The target was ferredoxin: MAKGVGKARKKLPKELAVIRADSCTGCEACIEVCPVDCIYKVPGEDQPGLQTFCDIDLERCIGCSLCERWCPWDAIDMVATPTIADHVASKGGPPEYVEKNWERLVGAAQALAELAVEQQKK

The starting antibody Fv, numbered sequentially along each chain, was: VH: QVQLVQSGAEVKKPGASVKVSCKASGYTFIDFLMHWVRQAPGQGLEWIGYIYPFVSLTYYNQKFKNRVTMTRDTSTSTAYMELSRLRSEDTAVYYCARFYGPGRRIEDNIDIWGQGTTLTVSS VL: DIQMTQSPSSLSASVGDRVTITCKASQSLSYYSIRYFNWYQQKPGKAPKLLIYAVSTLQSGVPSRFSGSGSGTDFTLTISPVQAEDFATYYCQQGYNNPFTFGAGTKLELK

In silico complex, binder last:
Amino acid sequence: MAKGVGKARKKLPKELAVIRADSCTGCEACIEVCPVDCIYKVPGEDQPGLQTFCDIDLERCIGCSLCERWCPWDAIDMVATPTIADHVASKGGPPEYVEKNWERLVGAAQALAELAVEQQKK
Amino acid sequence: QVQLVQSGAEVKKPGASVKVSCKASGYTFIDFLMHWVRQAPGQGLEWIGYIYPFVSLTYYNQKFKNRVTMTRDTSTSTAYMELSRLRSEDTAVYYCARFYGPGRRIEDNIDIWGQGTTLTVSS
Amino acid sequence: DIQMTQSPSSLSASVGDRVTITCKASQSLSYYSIRYFNWYQQKPGKAPKLLIYAVSTLQSGVPSRFSGSGSGTDFTLTISPVQAEDFATYYCQQGYNNPFTFGAGTKLELK
Repeated sequence: MAKGVGKARKKLPKELAVIRADSCTGCEACIEVCPVDCIYKVPGEDQPGLQTFCDIDLERCIGCSLCERWCPWDAIDMVATPTIADHVASKGGPPEYVEKNWERLVGAAQALAELAVEQQKK
Repeated sequence: QVQLVQSGAEVKKPGASVKVSCKASGYTFIDFLMHWVRQAPGQGLEWIGYIYPFVSLTYYNQKFKNRVTMTRDTSTSTAYMELSRLRSEDTAVYYCARFYGPGRRIEDNIDIWGQGTTLTVSS
Repeated sequence: DIQMTQSPSSLSASVGDRVTITCKASQSLSYYSIRYFNWYQQKPGKAPKLLIYAVSTLQSGVPSRFSGSGSGTDFTLTISPVQAEDFATYYCQQGYNNPFTFGAGTKLELK
């Protein structure tokens, strides 16, 4: 039988959280408040002076906005899910980080954005 | 209206500890970071670290990491900074200062400072 | 650590003058949000006061005679025209990288 029959398709949140790596100081407040533990620290990239920051597993995010609500650095955006790919490509972090991780970051975001548009047709 | 009121001056001997308090009023205490900054006599400003009172999360300047502890009491809206194994070089005015909070724009950088607490460390 | 080097360490000016204070970061800040570069004013016996945030944005209540600019490693604070109440010490500060660091200060004195 076709793939997906034994799996429930999860309705996507209207919004997903995206951390701006160039504004994030690595304080971890967002990790403390996330109810689904989808936020993790990423080591700084090869750029001098870039310290560790936090990033979000968009596939696990439920759109609850607690991380954005409680970020003391105003480093987290709640972004409409259909538009998430454009946001990640432009604000997901320093350009070198986005370029090196392009397939993972933008590809996953694009798939989620396309699925969100499909779900909104109903 | 919005203010930070610190505990009074302290005189300590080398090797002792000090705990400075900072009572906040006029705003929601858990909504903002509380920074600690010191200034030695005739010198500039030195950042010690901060506490985020909402989750009691701390972030210390590595220079002080093994000697500083920041805590808070949300029921009294009071932040504390404890510095241990004091040296004569720790003689300074210690300030608490309000900084960034959730939902705040960038214009909420350090915008309110306590009056300062003078610490003298001498034999 | 990002060291913030201010110059000059002091200067004398008359009311009405234009003064410029510079701050040089030991590493480029071009990849970071500019929101975390600030200028503070401090008068003797008083706590510092935020003057400019995000390089060039005046804090509420700060007169337009103060201005800030810069990018990368080089930042400036300009006061024009200097007024009697502007004689104080000025500090630049970066609040992005641990440890957050201040410049050593520039003392503006009456000539």

Every structure and every effect on binding described here came from computation, not from experiment.

The first mutant carried heavy-chain F54->P, and its predicted binding was much weaker than that of the starting design. F54, in CDR-H2, had rested against target V33 and W70, a hydrophobic pair well suited to an aromatic ring. Proline offers far less surface and constrains the backbone, and either could have mattered. The mutant could not be placed reliably on the target, so its own contacts were unknown.

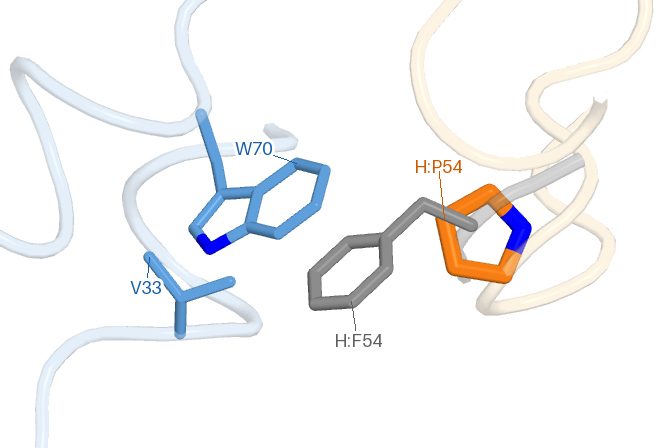
Heavy-chain F54->P, overlaid on the earlier pose near target V33 and W70, with the old side chain gray, the new one orange and target residues blue. Throughout, dashed lines are the polar contacts of just the one model drawn; the text follows the consensus of the predictions, so the two can differ.

Heavy-chain L33->A, when placed in the starting design, shifted modelled binding very unfavorably. This CDR-H1 leucine had touched target P72 and W73, and with alanine no dependable binding arrangement emerged. A lone methyl group was probably too short to reach those two rings.

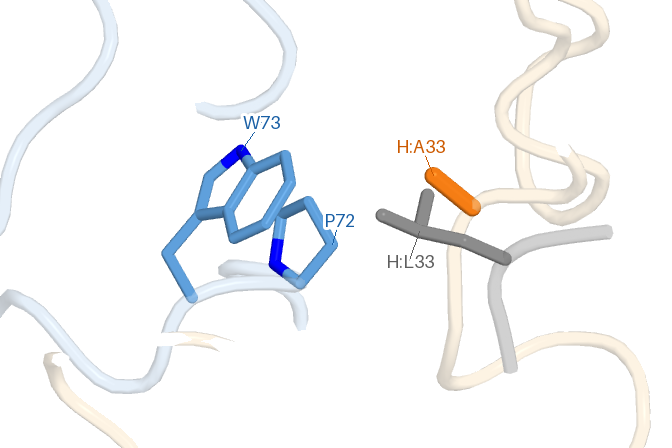
Heavy-chain L33->A beside target P72 and W73.

After heavy-chain G101->Y, computed binding deteriorated sharply. G101, in CDR-H3, had made no consistent contact with the target, and the mutant's placement was uncertain, so contacts did not explain the loss. The loop may have needed glycine's flexibility or lacked room for a ring.

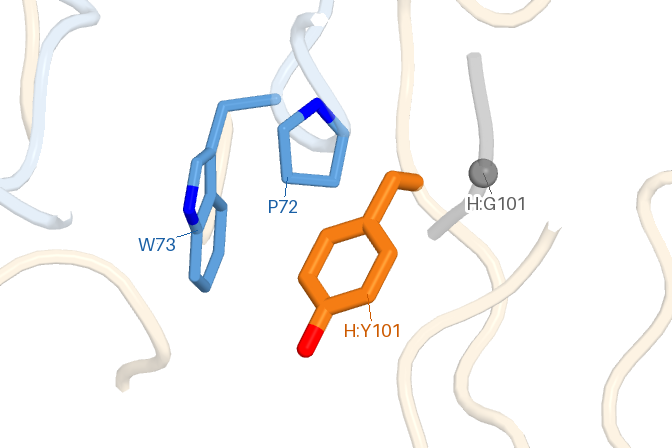
Heavy-chain G101->Y, overlaid on the earlier pose, with target P72 and W73.

For heavy-chain L57->T together with heavy-chain P102->F, the prediction was far worse. L57 in CDR-H2 had lain against target C27 and A29, and P102 in CDR-H3 against target W70. Threonine is shorter and more polar than leucine, while phenylalanine adds bulk and releases proline's hold on the backbone. The resulting complex was too uncertain to interpret, and neither mutation could be singled out.

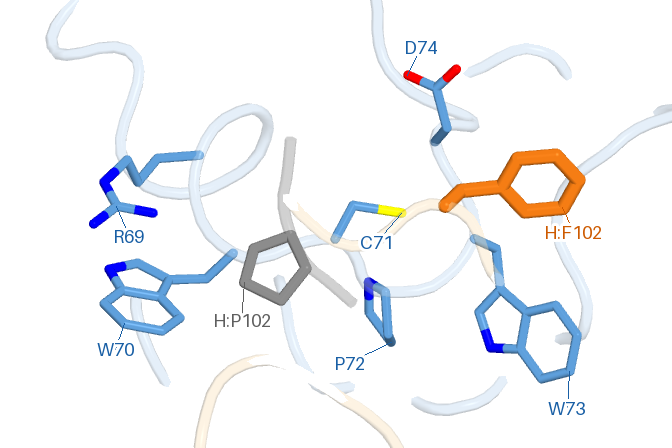
Heavy-chain P102->F, overlaid on the earlier pose, along target residues R69 to D74.

Predicted binding after heavy-chain V55->H was much weaker. The CDR-H2 valine had leaned on target E32. Histidine might seem a natural partner for glutamate, but it is mostly uncharged at neutral pH, and its larger, polar ring may have fitted poorly. No trustworthy structure was available to check this.

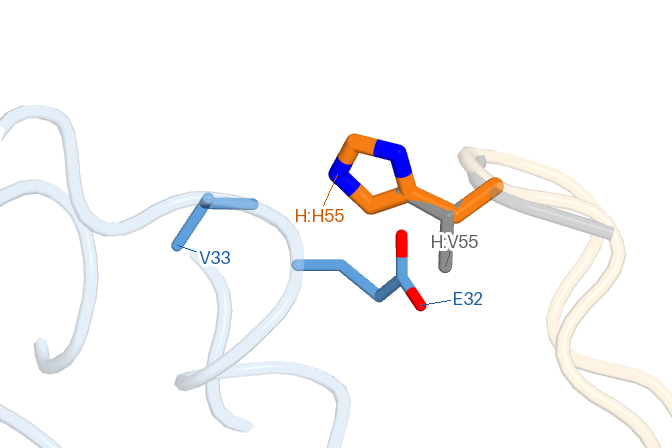
Heavy-chain V55->H, overlaid on the earlier pose, near target E32 and V33.

Heavy-chain F54->W, again made in the starting design, moved computed binding strongly in the unfavorable direction. Tryptophan kept an aromatic ring at the position that had faced target V33 and W70, yet the antibody found no clear placement. Together with the proline result, this suggested that the site depended on phenylalanine's particular size and shape.

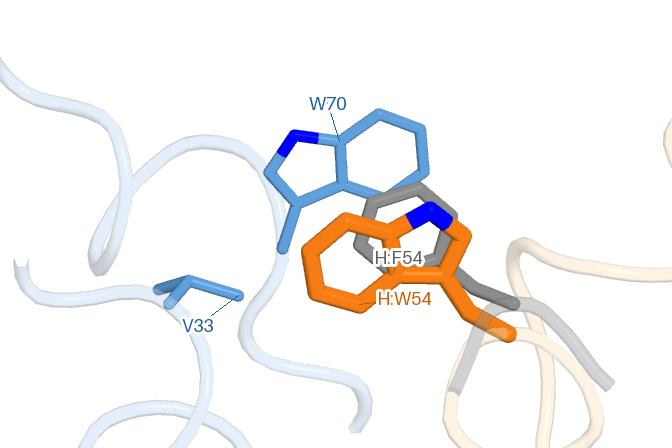
Heavy-chain F54->W beside target V33 and W70.

When heavy-chain F54->W was combined with light-chain Y31->H, modelled binding deteriorated greatly. F54 had met target V33 and W70, and Y31, in CDR-L1, had lain on target P95. The new contacts could not be assigned. Because the tryptophan alone had already been so costly, this mutant said little about the histidine.

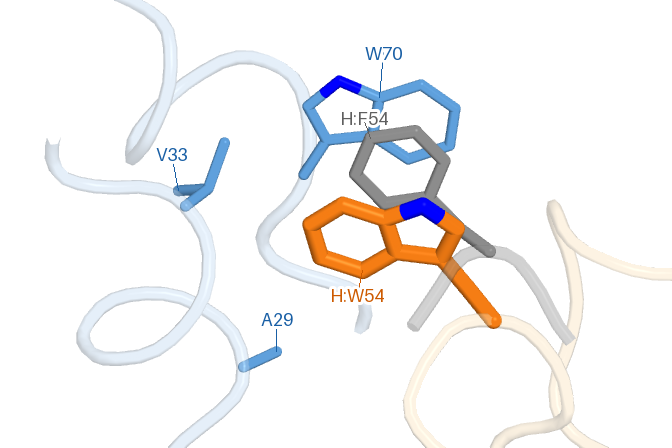
Heavy-chain F54->W with target A29, V33 and W70.

Light-chain R35->V drew a far worse prediction. This CDR-L1 arginine had sat near target R20, so removing its charge might have been expected to relieve repulsion. Instead the complex became poorly defined, which the old contact did not explain. One nearby like charge was evidently too little to judge the residue by.

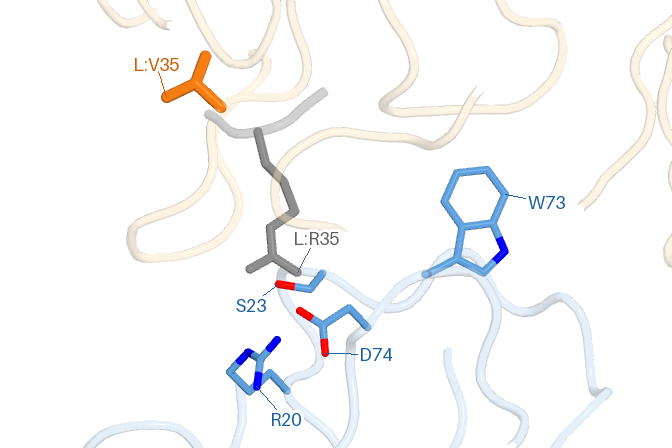
Light-chain R35->V, overlaid on the earlier pose, with target R20, S23, W73 and D74.

Binding after heavy-chain G103->K was predicted to be stronger. The CDR-H3 glycine had only grazed target R69 and C71, whereas lysine formed a hydrogen bond to the backbone of R69. A long, flexible donor can reach a backbone carbonyl even on a positively charged residue. Elsewhere, light-chain Y31 gained contact with target P94, and light-chain R35 formed a salt bridge with target D74, so the benefit may have been spread across the interface. This mutant became the best design so far.

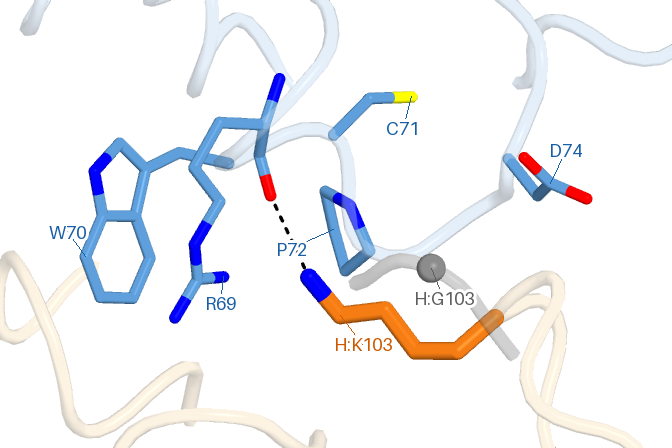
Heavy-chain G103->K, with the old binder overlaid on the new pose, near target R69, W70, C71, P72 and D74.

Heavy-chain Y100->R and light-chain Y36->K, when placed in the best design so far, shifted predicted binding favorably. Neither tyrosine nor arginine at heavy-chain position 100, in CDR-H3, held a lasting contact. Light-chain Y36, in CDR-L1, had touched target S23 and W73 and hydrogen-bonded to their backbones, and lysine kept none of this. However, light-chain Q27 recovered a hydrogen bond to the target G49 backbone, seen in the starting design, and light-chain Y31 gained contact with target L50. The loop may have settled more favorably, but contacts at the mutated positions did not explain the gain, and neither mutation could be credited alone. Both were carried forward.

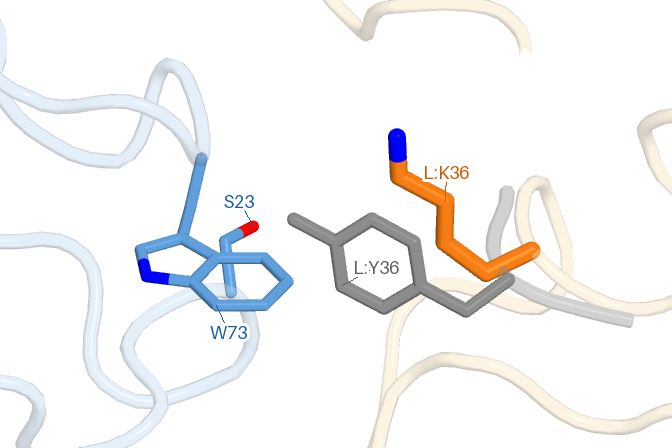
Light-chain Y36->K beside target S23 and W73.

With heavy-chain Y52->M added, computed binding deteriorated severely. This CDR-H2 tyrosine had nestled among target A29, W70 and P72 while hydrogen-bonding to the W70 backbone. Methionine is hydrophobic but has neither a flat ring nor a hydroxyl, so it probably could not fill both roles. The mutant had no reliable position on the target.

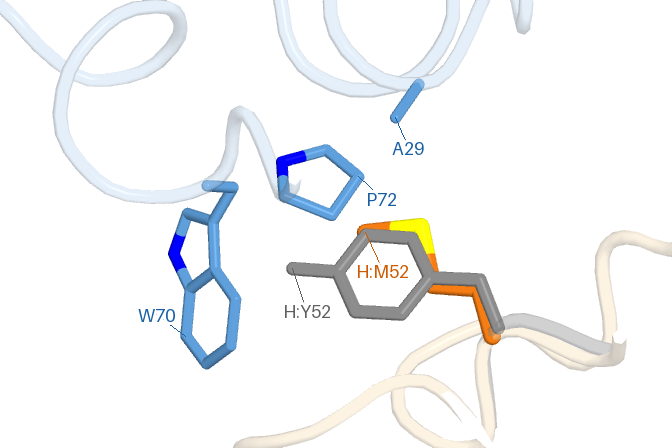
Heavy-chain Y52->M, overlaid on the earlier pose, among target A29, W70 and P72.

For light-chain Y31->H with light-chain Y32->F, the computed verdict was worse. In the best design so far, Y31 had covered target D22, L50, G93 and P94, while its CDR-L1 neighbor Y32 had touched target D22 and L50 and hydrogen-bonded to the G49 backbone. Both replacements merely brushed D22, and light-chain Y96 lost its backbone hydrogen bond to target Q51. The smaller ring, the missing hydroxyl or both may have loosened this patch.

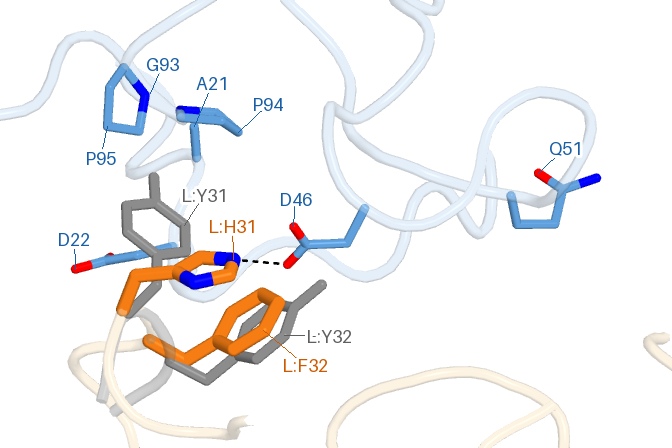
Light-chain Y31->H and Y32->F with target A21, D22, D46, Q51, G93, P94 and P95.

Predicted binding after heavy-chain R104->K and light-chain G95->L was much weaker. Locally, both looked helpful. In CDR-H3, lysine formed a salt bridge with target D77 where arginine had no stable partner, and in CDR-L3, leucine pressed against target W73, which glycine had hardly reached. Yet light-chain Y32 lost its hydrogen bond to the target G49 backbone, and light-chain N98 lost its backbone hydrogen bond to target Q51. The new contacts may have come at the price of displacing the light-chain loops, though the responsible mutation was not isolated.

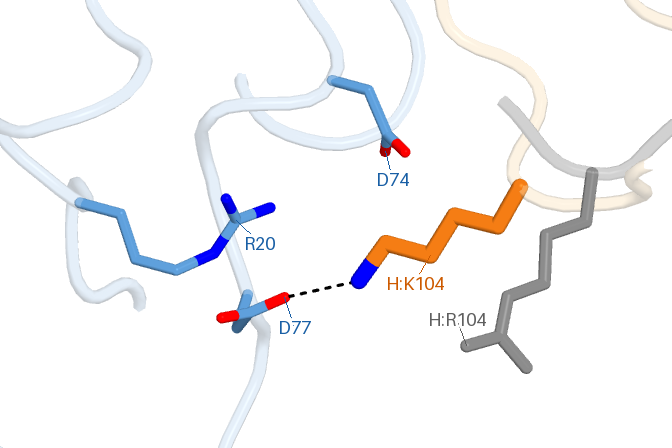
Heavy-chain R104->K near target R20, D74 and D77.

Heavy-chain K103->N and light-chain Y31->G, introduced into the best design so far, shifted modelled binding very unfavorably. The lysine had bonded to the target R69 backbone and lain against target D74, whereas the shorter asparagine only skimmed D74. Glycine retained none of the tyrosine's contacts with target D22, L50, G93 and P94. Light-chain Q27 and Y32 also lost their hydrogen bonds to the target G49 backbone. Lost reach at either position could have accounted for the result.

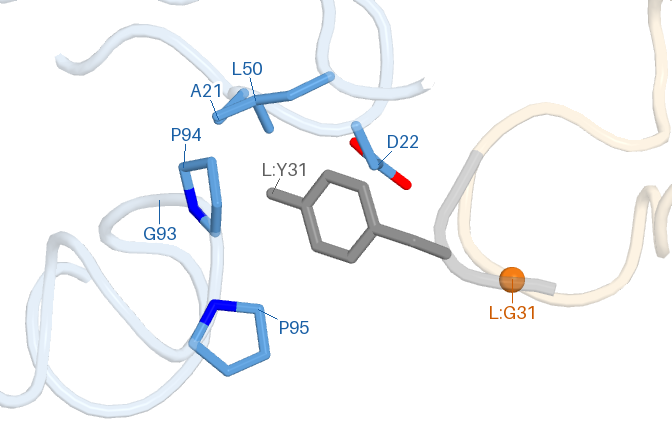
Light-chain Y31->G with target A21, D22, L50, G93, P94 and P95.

The best design overall carried heavy-chain Y100->R, heavy-chain G103->K and light-chain Y36->K. It was predicted to bind far better than the starting design, with moderate confidence in the modelled interface.

Its sequence was: VH: QVQLVQSGAEVKKPGASVKVSCKASGYTFIDFLMHWVRQAPGQGLEWIGYIYPFVSLTYYNQKFKNRVTMTRDTSTSTAYMELSRLRSEDTAVYYCARFRGPKRRIEDNIDIWGQGTTLTVSS VL: DIQMTQSPSSLSASVGDRVTITCKASQSLSYYSIRKFNWYQQKPGKAPKLLIYAVSTLQSGVPSRFSGSGSGTDFTLTISPVQAEDFATYYCQQGYNNPFTFGAGTKLELK

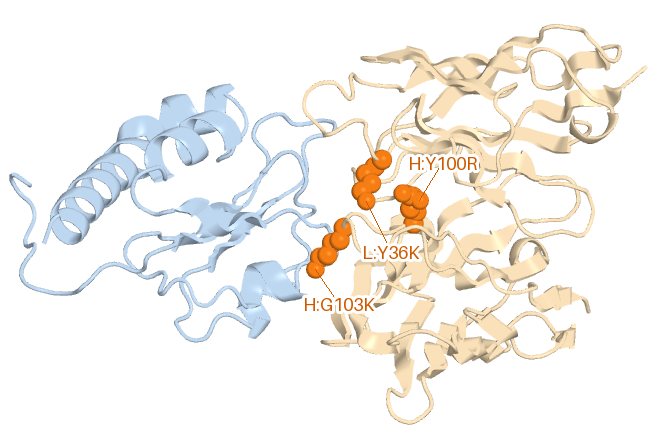
The whole final complex, with the target pale blue, the binder pale orange and the side chains that differ from the start as orange spheres.

Taken together, the predictions favored a closely fitted hydrophobic surface against target A29, V33, W70, P72 and W73. On the heavy chain, that meant a leucine's reach at position 33, a tyrosine's ring and hydrogen bond at 52, phenylalanine at 54, and a compact valine at 55 beside target E32. Heavy-chain I30 and Y50 and light-chain F100 also lined this surface but were never varied. At heavy-chain position 103, the predictions favored a long hydrogen-bond donor able to reach the target R69 backbone.

On the light chain, the favored design kept tyrosines at 31 and 32 against target D22 and L50, along with hydrogen bonds from Q27, Y32, Y96, N97 and N98 to target G49 or Q51. Heavy-chain R100 and light-chain K36 were supported only as a pair. The predictions argued against resizing the heavy-chain hydrophobic residues, putting a bulky ring at heavy-chain G101, replacing light-chain R35 with valine, and gaining local contacts at the expense of the hydrogen bonds to target G49 and Q51.